# Nanobody mutations against a response regulator receiver protein

The surface covered by this nanobody spanned helices, strands and loops of a response regulator receiver protein from Bacteroidota, and mixed charged, polar and hydrophobic side chains.

Target: MKEVSILYICRNADIVDTMVRVINKTENWKGVGVQTDDQAMEIFSENNFDIILLGSGIEDASEKRLRSYFTSRCEDVIVIQHYGGGSGLLQTEILQALSQKE

Starting nanobody: QVQLQESGGGLVQAGGSLRLSCAASGSTISNSQVGWYRQAPGKQRELVAVIAKGITYYADSVKGRFTISRDNAKNTVYLQMDSLRPEDTAVYYCNANIVEYDSGSYWGQGTQVTVSS

A model of the two together, with the target as the first chain:
Amino acid sequence: MKEVSILYICRNADIVDTMVRVINKTENWKGVGVQTDDQAMEIFSENNFDIILLGSGIEDASEKRLRSYFTSRCEDVIVIQHYGGGSGLLQTEILQALSQKE
Amino acid sequence: QVQLQESGGGLVQAGGSLRLSCAASGSTISNSQVGWYRQAPGKQRELVAVIAKGITYYADSVKGRFTISRDNAKNTVYLQMDSLRPEDTAVYYCNANIVEYDSGSYWGQGTQVTVSS
Repeated sequence: MKEVSILYICRNADIVDTMVRVINKTENWKGVGVQTDDQAMEIFSENNFDIILLGSGIEDASEKRLRSYFTSRCEDVIVIQHYGGGSGLLQTEILQALSQKE
Repeated sequence: QVQLQESGGGLVQAGGSLRLSCAASGSTISNSQVGWYRQAPGKQRELVAVIAKGITYYADSVKGRFTISRDNAKNTVYLQMDSLRPEDTAVYYCNANIVEYDSGSYWGQGTQVTVSS
């Protein structure tokens, strides 16, 4: 089973904590969560990620900057905006995104 | 009851080394995101390093000098701090996002690191 590395970004610390727990409970998933654009760009530069999840509250300008930063450095990375606060559909969203890659 | 205990702080001369420990009790941290933060007097708390499930991160100010690691058998996360500078002086805190028990995010009480010139 192939491991999936996920970077989660959300301004709300409690939501980051919740989403990182959900990700890291999932077998074959590795997750780390951060709150700021600078933290996200720094951690991305030092690690390999398959999925970037943008949580609620990420400003339009930040989303554009982050997408540009990530895709210029890794053409295969998948950036997903997760609009819901809950984790119920997360696995489906991740698996669907990965399948659309091929 | 989940508790985090930092240790290993102290007074050290510039260029020296310290190893901080964050020992967890009441739950395992083997799959948890654990971060080291620091807060200098009059400044906001800042993230220093993170270890998660196979992923590490370092703030630019500490790259190449600090190393975060985890010993799952001891349920402990370490921060090895080499080539210390006076600007590293701060209270260092660990934070763990516990996944093994339905309890959330925890902070330790902090350990003082003082680097003299």

All structures and outcomes here came from computational prediction, not from experiments. Residues are numbered sequentially along each chain, not by an antibody scheme, and belong to the binder unless marked as the target's. Each trial modified the best design so far and was compared with it.

## Trial 1: I55W

The first mutation enlarged I55 in CDR2, which had no dependable contacts because the starting design could not be placed reliably. The variant underperformed in silico and was dropped. Its placement was also uncertain, so contacts offered no explanation.

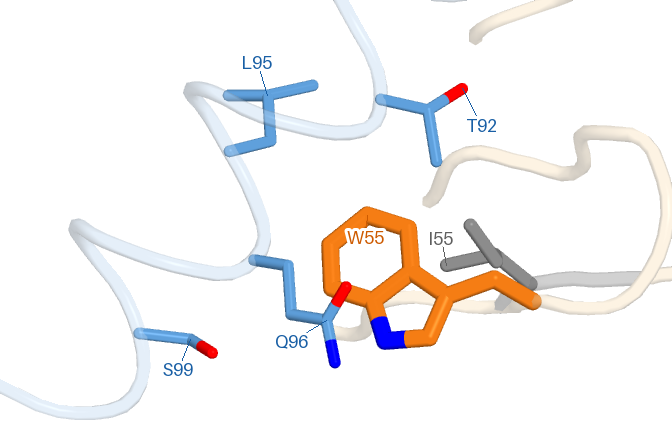
I55W with target T92, L95, Q96 and S99, the old binder laid onto the new pose (old side chain gray, new orange, target blue). Only one of the repeated predictions is pictured each time, with dashes for its possible hydrogen bonds; the description keeps to bonds found in a majority of the models.

## Trial 2: N97A

N97 in CDR3, likewise without known partners, became alanine. Predicted affinity increased, and N97A was kept. The binder now had a credible pose, with A97 against target D17. A small side chain may have let the loop settle onto that helix.

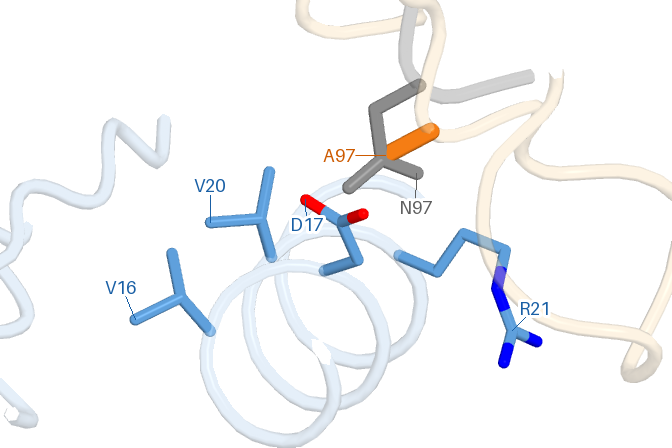
N97A with target V16, D17, V20 and R21.

## Trial 3: G54L

Leucine replaced G54, a CDR2 residue that grazed target K30. The predicted effect was strongly negative, and the mutation was discarded. No reliable pose remained, perhaps because the turn needed glycine's flexibility or lacked room for a side chain.

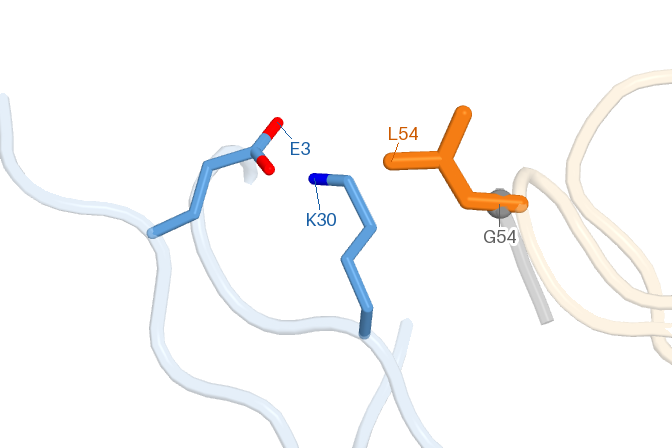
G54L with target E3 and K30.

## Trial 4: Q33E

Q33 in CDR1 lay against target V20 and V32 and hydrogen-bonded to the backbone of target G33. With glutamate there, the design was expected to be a much weaker binder and was set aside. Its pose became uncertain. Glutamate keeps glutamine's shape but loses its hydrogen-bond donor, and its charge probably suited the two valines poorly.

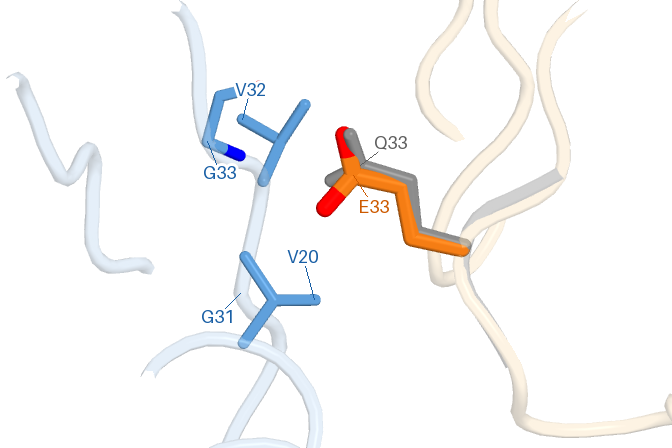
Q33E, laid onto the earlier design's pose, with target V20, G31, V32 and G33.

## Trial 5: G54L, V99F and S105R

G54, at the edge of target K30, was mutated along with two CDR3 residues: V99, which rested on target N24 and K25, and S105, which hydrogen-bonded to target D17. The combination was far inferior by the score and was rejected. It could not be placed reliably. G54L alone had done the same, so little could be learned about the other two.

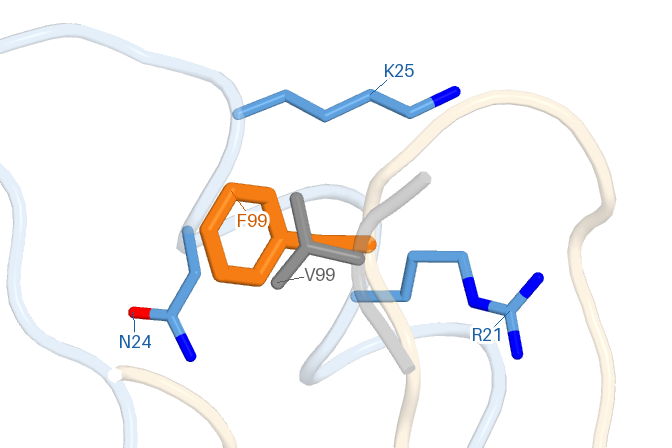
V99F with target R21, N24 and K25.

## Trial 6: Y58L

Y58 in CDR2, only lightly touching target E42, became leucine. This variant outperformed its parent in silico and was carried forward. L58 made no lasting contact, but I55 gained one with target G31, and D60 with target E42. Removing the ring may have helped its neighbors settle.

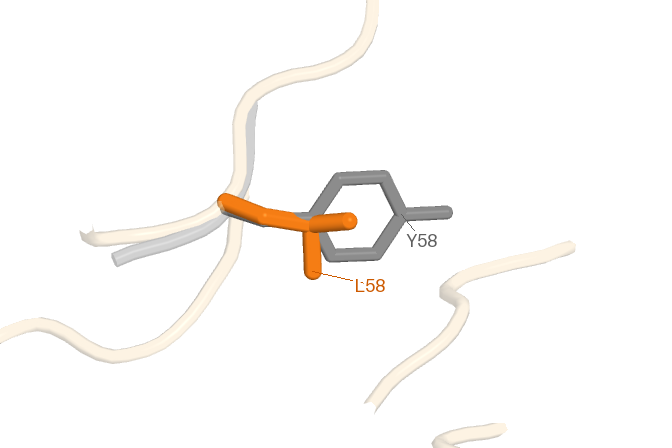
Y58L, with no target residue close enough to be drawn.

## Trial 7: V50S

Serine replaced V50 in CDR2, which brushed target V32. Predicted affinity fell sharply, so valine stayed. S50 still brushed that residue, K53 gained a hydrogen bond to the backbone of target E27, and I55 lost target G31. These shifts hardly explained so large a drop; valine may have supported CDR2's shape.

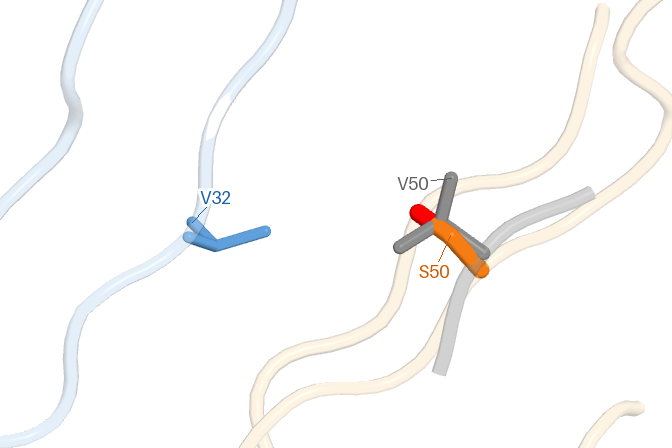
V50S with target V32.

## Trial 8: Q33F

Phenylalanine was tried at Q33, the partner of target V20, V32 and G33. The predicted effect was negative, and glutamine was retained. F33 touched all three but could not form the backbone hydrogen bond. Y37 and L47 gained contacts, while K53 lost its hydrogen bonds to target N24 and W29. Both replacements suggested that this position favored a neutral hydrogen-bond donor.

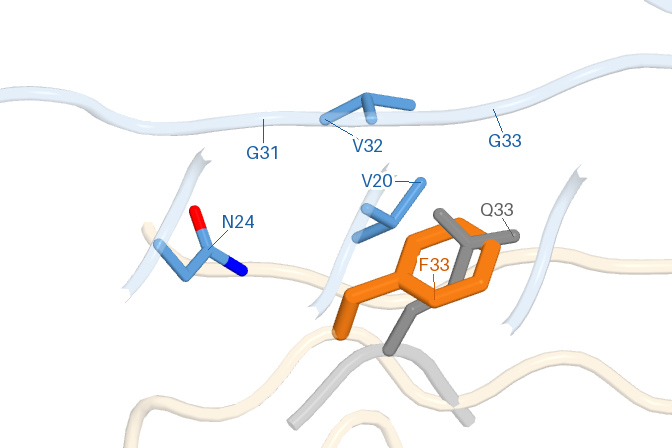
Q33F with target V20, N24, G31, V32 and G33.

## Trial 9: A52V

A52 in CDR2, which sat against target V32, grew to valine. The result was superior by the score and became the best design so far. V52 kept the same partner, although S105 lost its packing against target D17. Two extra methyl groups probably filled the hydrophobic contact more fully.

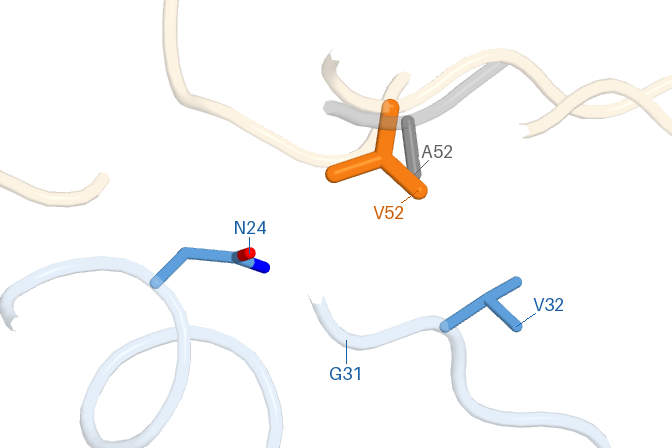
A52V with target N24, G31 and V32.

## Trial 10: I55L, V99S and S103D

I55 nestled among target K30, G31, V32, I43 and F49, V99 lay on target N24 and K25, and S103 in CDR3 skimmed target R21. Mutating all three gave a much weaker predicted binder, which was abandoned. No dependable pose survived. Altered packing at 55 or 99 was a plausible cause, but no single mutation could be blamed.

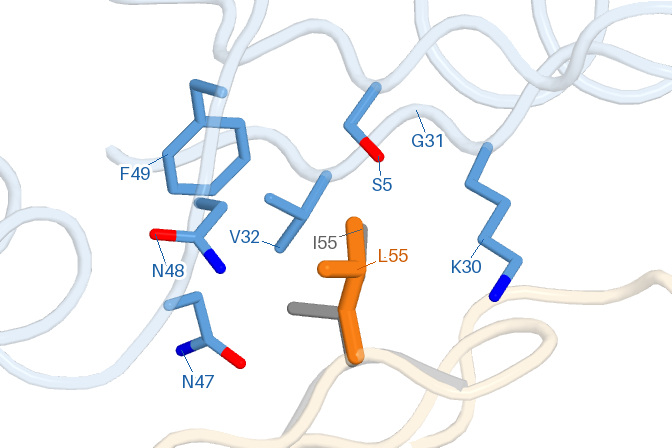
I55L with target K30, G31, V32 and F49, among others.

## Trial 11: T56E, Y57W and Y101E

In CDR2, T56 hydrogen-bonded through its backbone to target N47, while Y57 touched target I43 and hydrogen-bonded to target E42. Y101 in CDR3 had no regular partner. Predicted affinity rose when all three were mutated, and the set was kept.

E56 and W57 preserved those interactions, and the larger ring also reached target Q39. The backbones of E101 and S103 bonded to target R21, and S105 regained its packing on target D17, though K53, I55 and D60 each lost a contact. Broader aromatic packing and a better-seated CDR3 may both have helped, but the credit could not be divided.

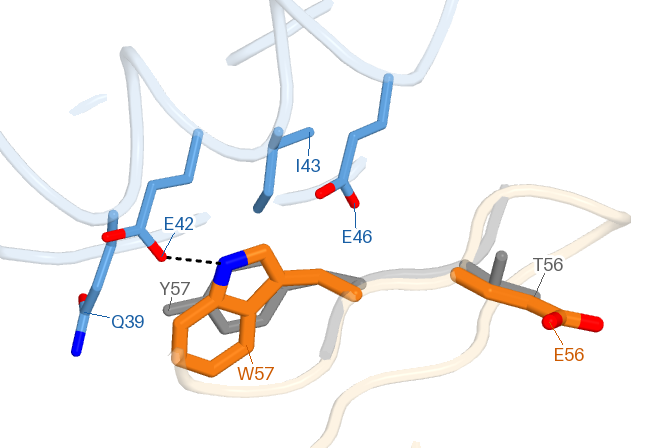
Y57W and T56E with target Q39, E42, I43 and E46.

## Trial 12: G104M

Methionine replaced G104, which just reached target R21 from CDR3. The design underperformed in silico and was not pursued. M104 found no stable partner, although D102 gained a salt bridge with target K25. The loop may have preferred glycine's backbone freedom.

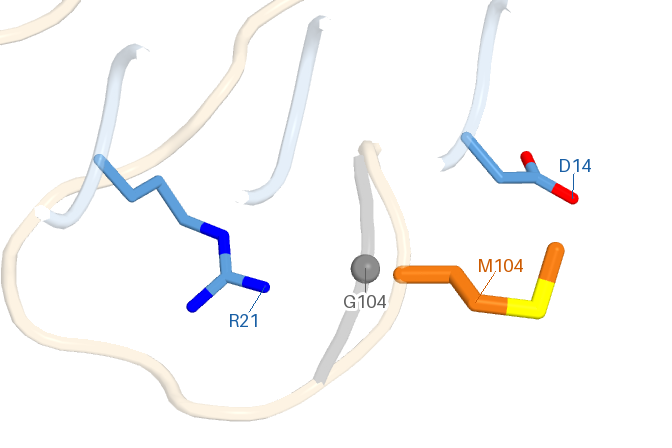
G104M with target D14 and R21.

## Trial 13: K53H, N95Y and S103E

K53 in CDR2 hydrogen-bonded to the backbones of target N24 and W29 and lay against target K30. N95 in CDR3 had no consistent contact, and the S103 backbone bonded to target R21. The triple mutant was inferior by the score and was dropped.

H53 bonded to target N24 but lost both backbone bonds, and E103 let go of target R21. The E56 bond to target N47 also disappeared. These losses apparently outweighed a hydrogen bond from Y95 to target D17 and new salt bridges from K63 and D102.

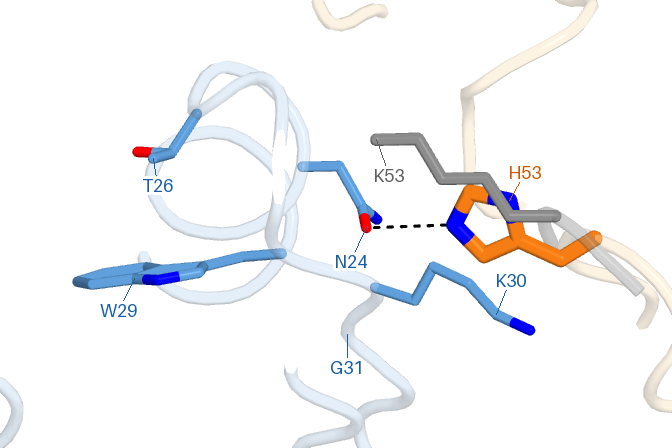
K53H with target N24, T26, W29, K30 and G31.

## Trial 14: E56R

This mutation reversed the charge of E56, whose backbone bonded to target N47. Predicted affinity was essentially unchanged, and glutamate stayed. R56 kept the bond, and K63 gained contact with target E46. A contact made through the backbone probably left side-chain charge unimportant here.

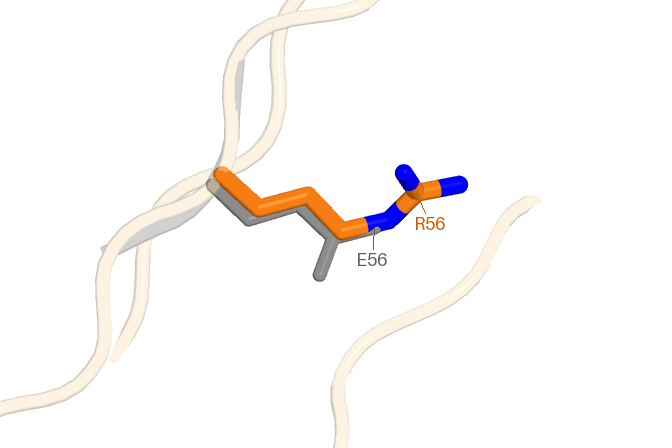
E56R, with no target residue close enough to be drawn.

## Trial 15: W57Y, L58Y and A97N

Three starting residues were restored, replacing W57 (on target Q39, E42 and I43), L58 (grazing target E42) and A97 (on target D17). The variant was expected to bind more weakly, so the reversions were discarded.

Y57 did not reach target Q39. N97 hydrogen-bonded to target D17 and R21, but E101 and S103 lost their bonds to that arginine. Asparagine may have competed with the loop backbone for it, although this trial did not isolate that effect.

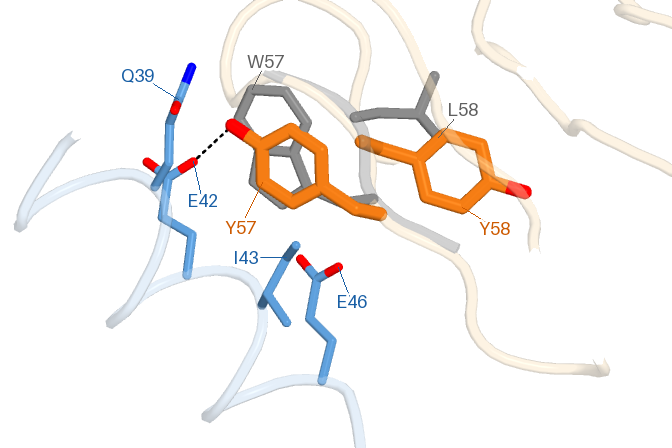
W57Y and L58Y with target Q39, E42, I43 and E46.

## Trial 16: W57K, V99L and S105E

These mutations replaced W57 on target Q39, E42 and I43, V99 on target N24 and K25, and S105 on target D17. Predicted affinity decreased steeply, and none was kept. The pose became unreliable. Losing the aromatic ring, reshaping position 99 or placing glutamate near an aspartate could each have contributed.

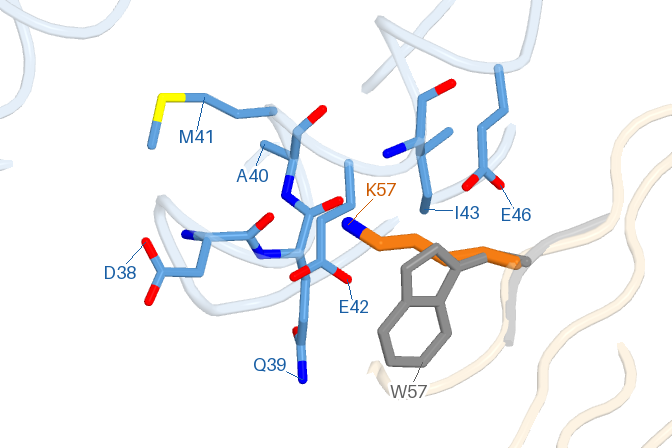
W57K, laid onto the earlier design's pose, with target residues including Q39, E42, I43 and E46.

## Trial 17: V99L

V99, against target N24 and K25, was changed to leucine alone. The variant underperformed by a wide margin in silico and was rejected. L99 kept both contacts and added target R21, while S103 lost its backbone bond to that residue. The longer side chain may have disturbed the loop's fit, and could have accounted for much of the previous trial's drop.

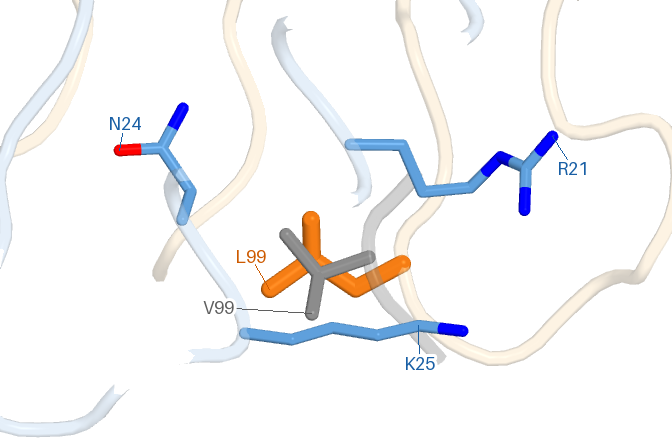
V99L with target R21, N24 and K25.

## The resulting design

The best design overall came from trial 11 and carried A52V, T56E, Y57W, Y58L, N97A and Y101E. It had a confidently modelled interface and was predicted to bind far more strongly than the start.

Final nanobody: QVQLQESGGGLVQAGGSLRLSCAASGSTISNSQVGWYRQAPGKQRELVAVIVKGIEWLADSVKGRFTISRDNAKNTVYLQMDSLRPEDTAVYYCNAAIVEEDSGSYWGQGTQVTVSS

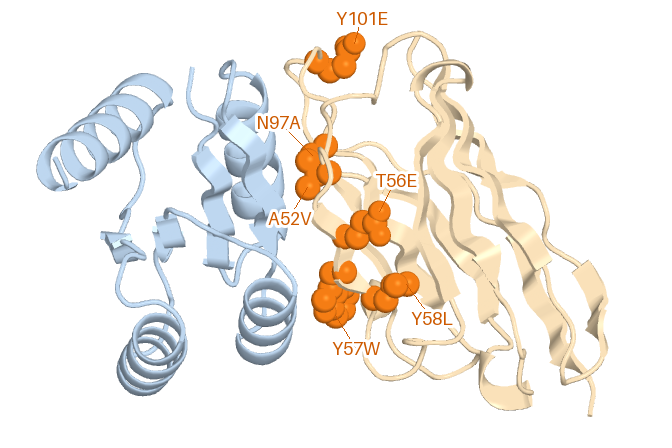
The final complex, with the target pale blue, the binder pale orange and side chains that differ from the start as orange spheres.

## What this target wants from a binder

Around target V32, the predictions favored compact hydrophobic residues at 50, 52 and 55, with a neutral hydrogen-bond donor, Q33, bonding to the target backbone. K53 anchored the backbones of target N24 and W29, and W57 covered target Q39, E42 and I43, although neither was tested alone. Leucine was preferred to tyrosine at 58, while 56 accepted either charge. In the framework, K63 paired with target E46, but D60 remained near the like-charged target E42.

Along the target helix from D17 to K25, the predictions favored small residues: A97, V99 and the hydrogen-bonding S105, with the backbones at 101 and 103 bonded to target R21. They disfavored bulk in place of G54 or G104, charge or an aromatic ring at 33, serine at 50 and leucine at 99. New contacts often failed to help when existing backbone hydrogen bonds were lost.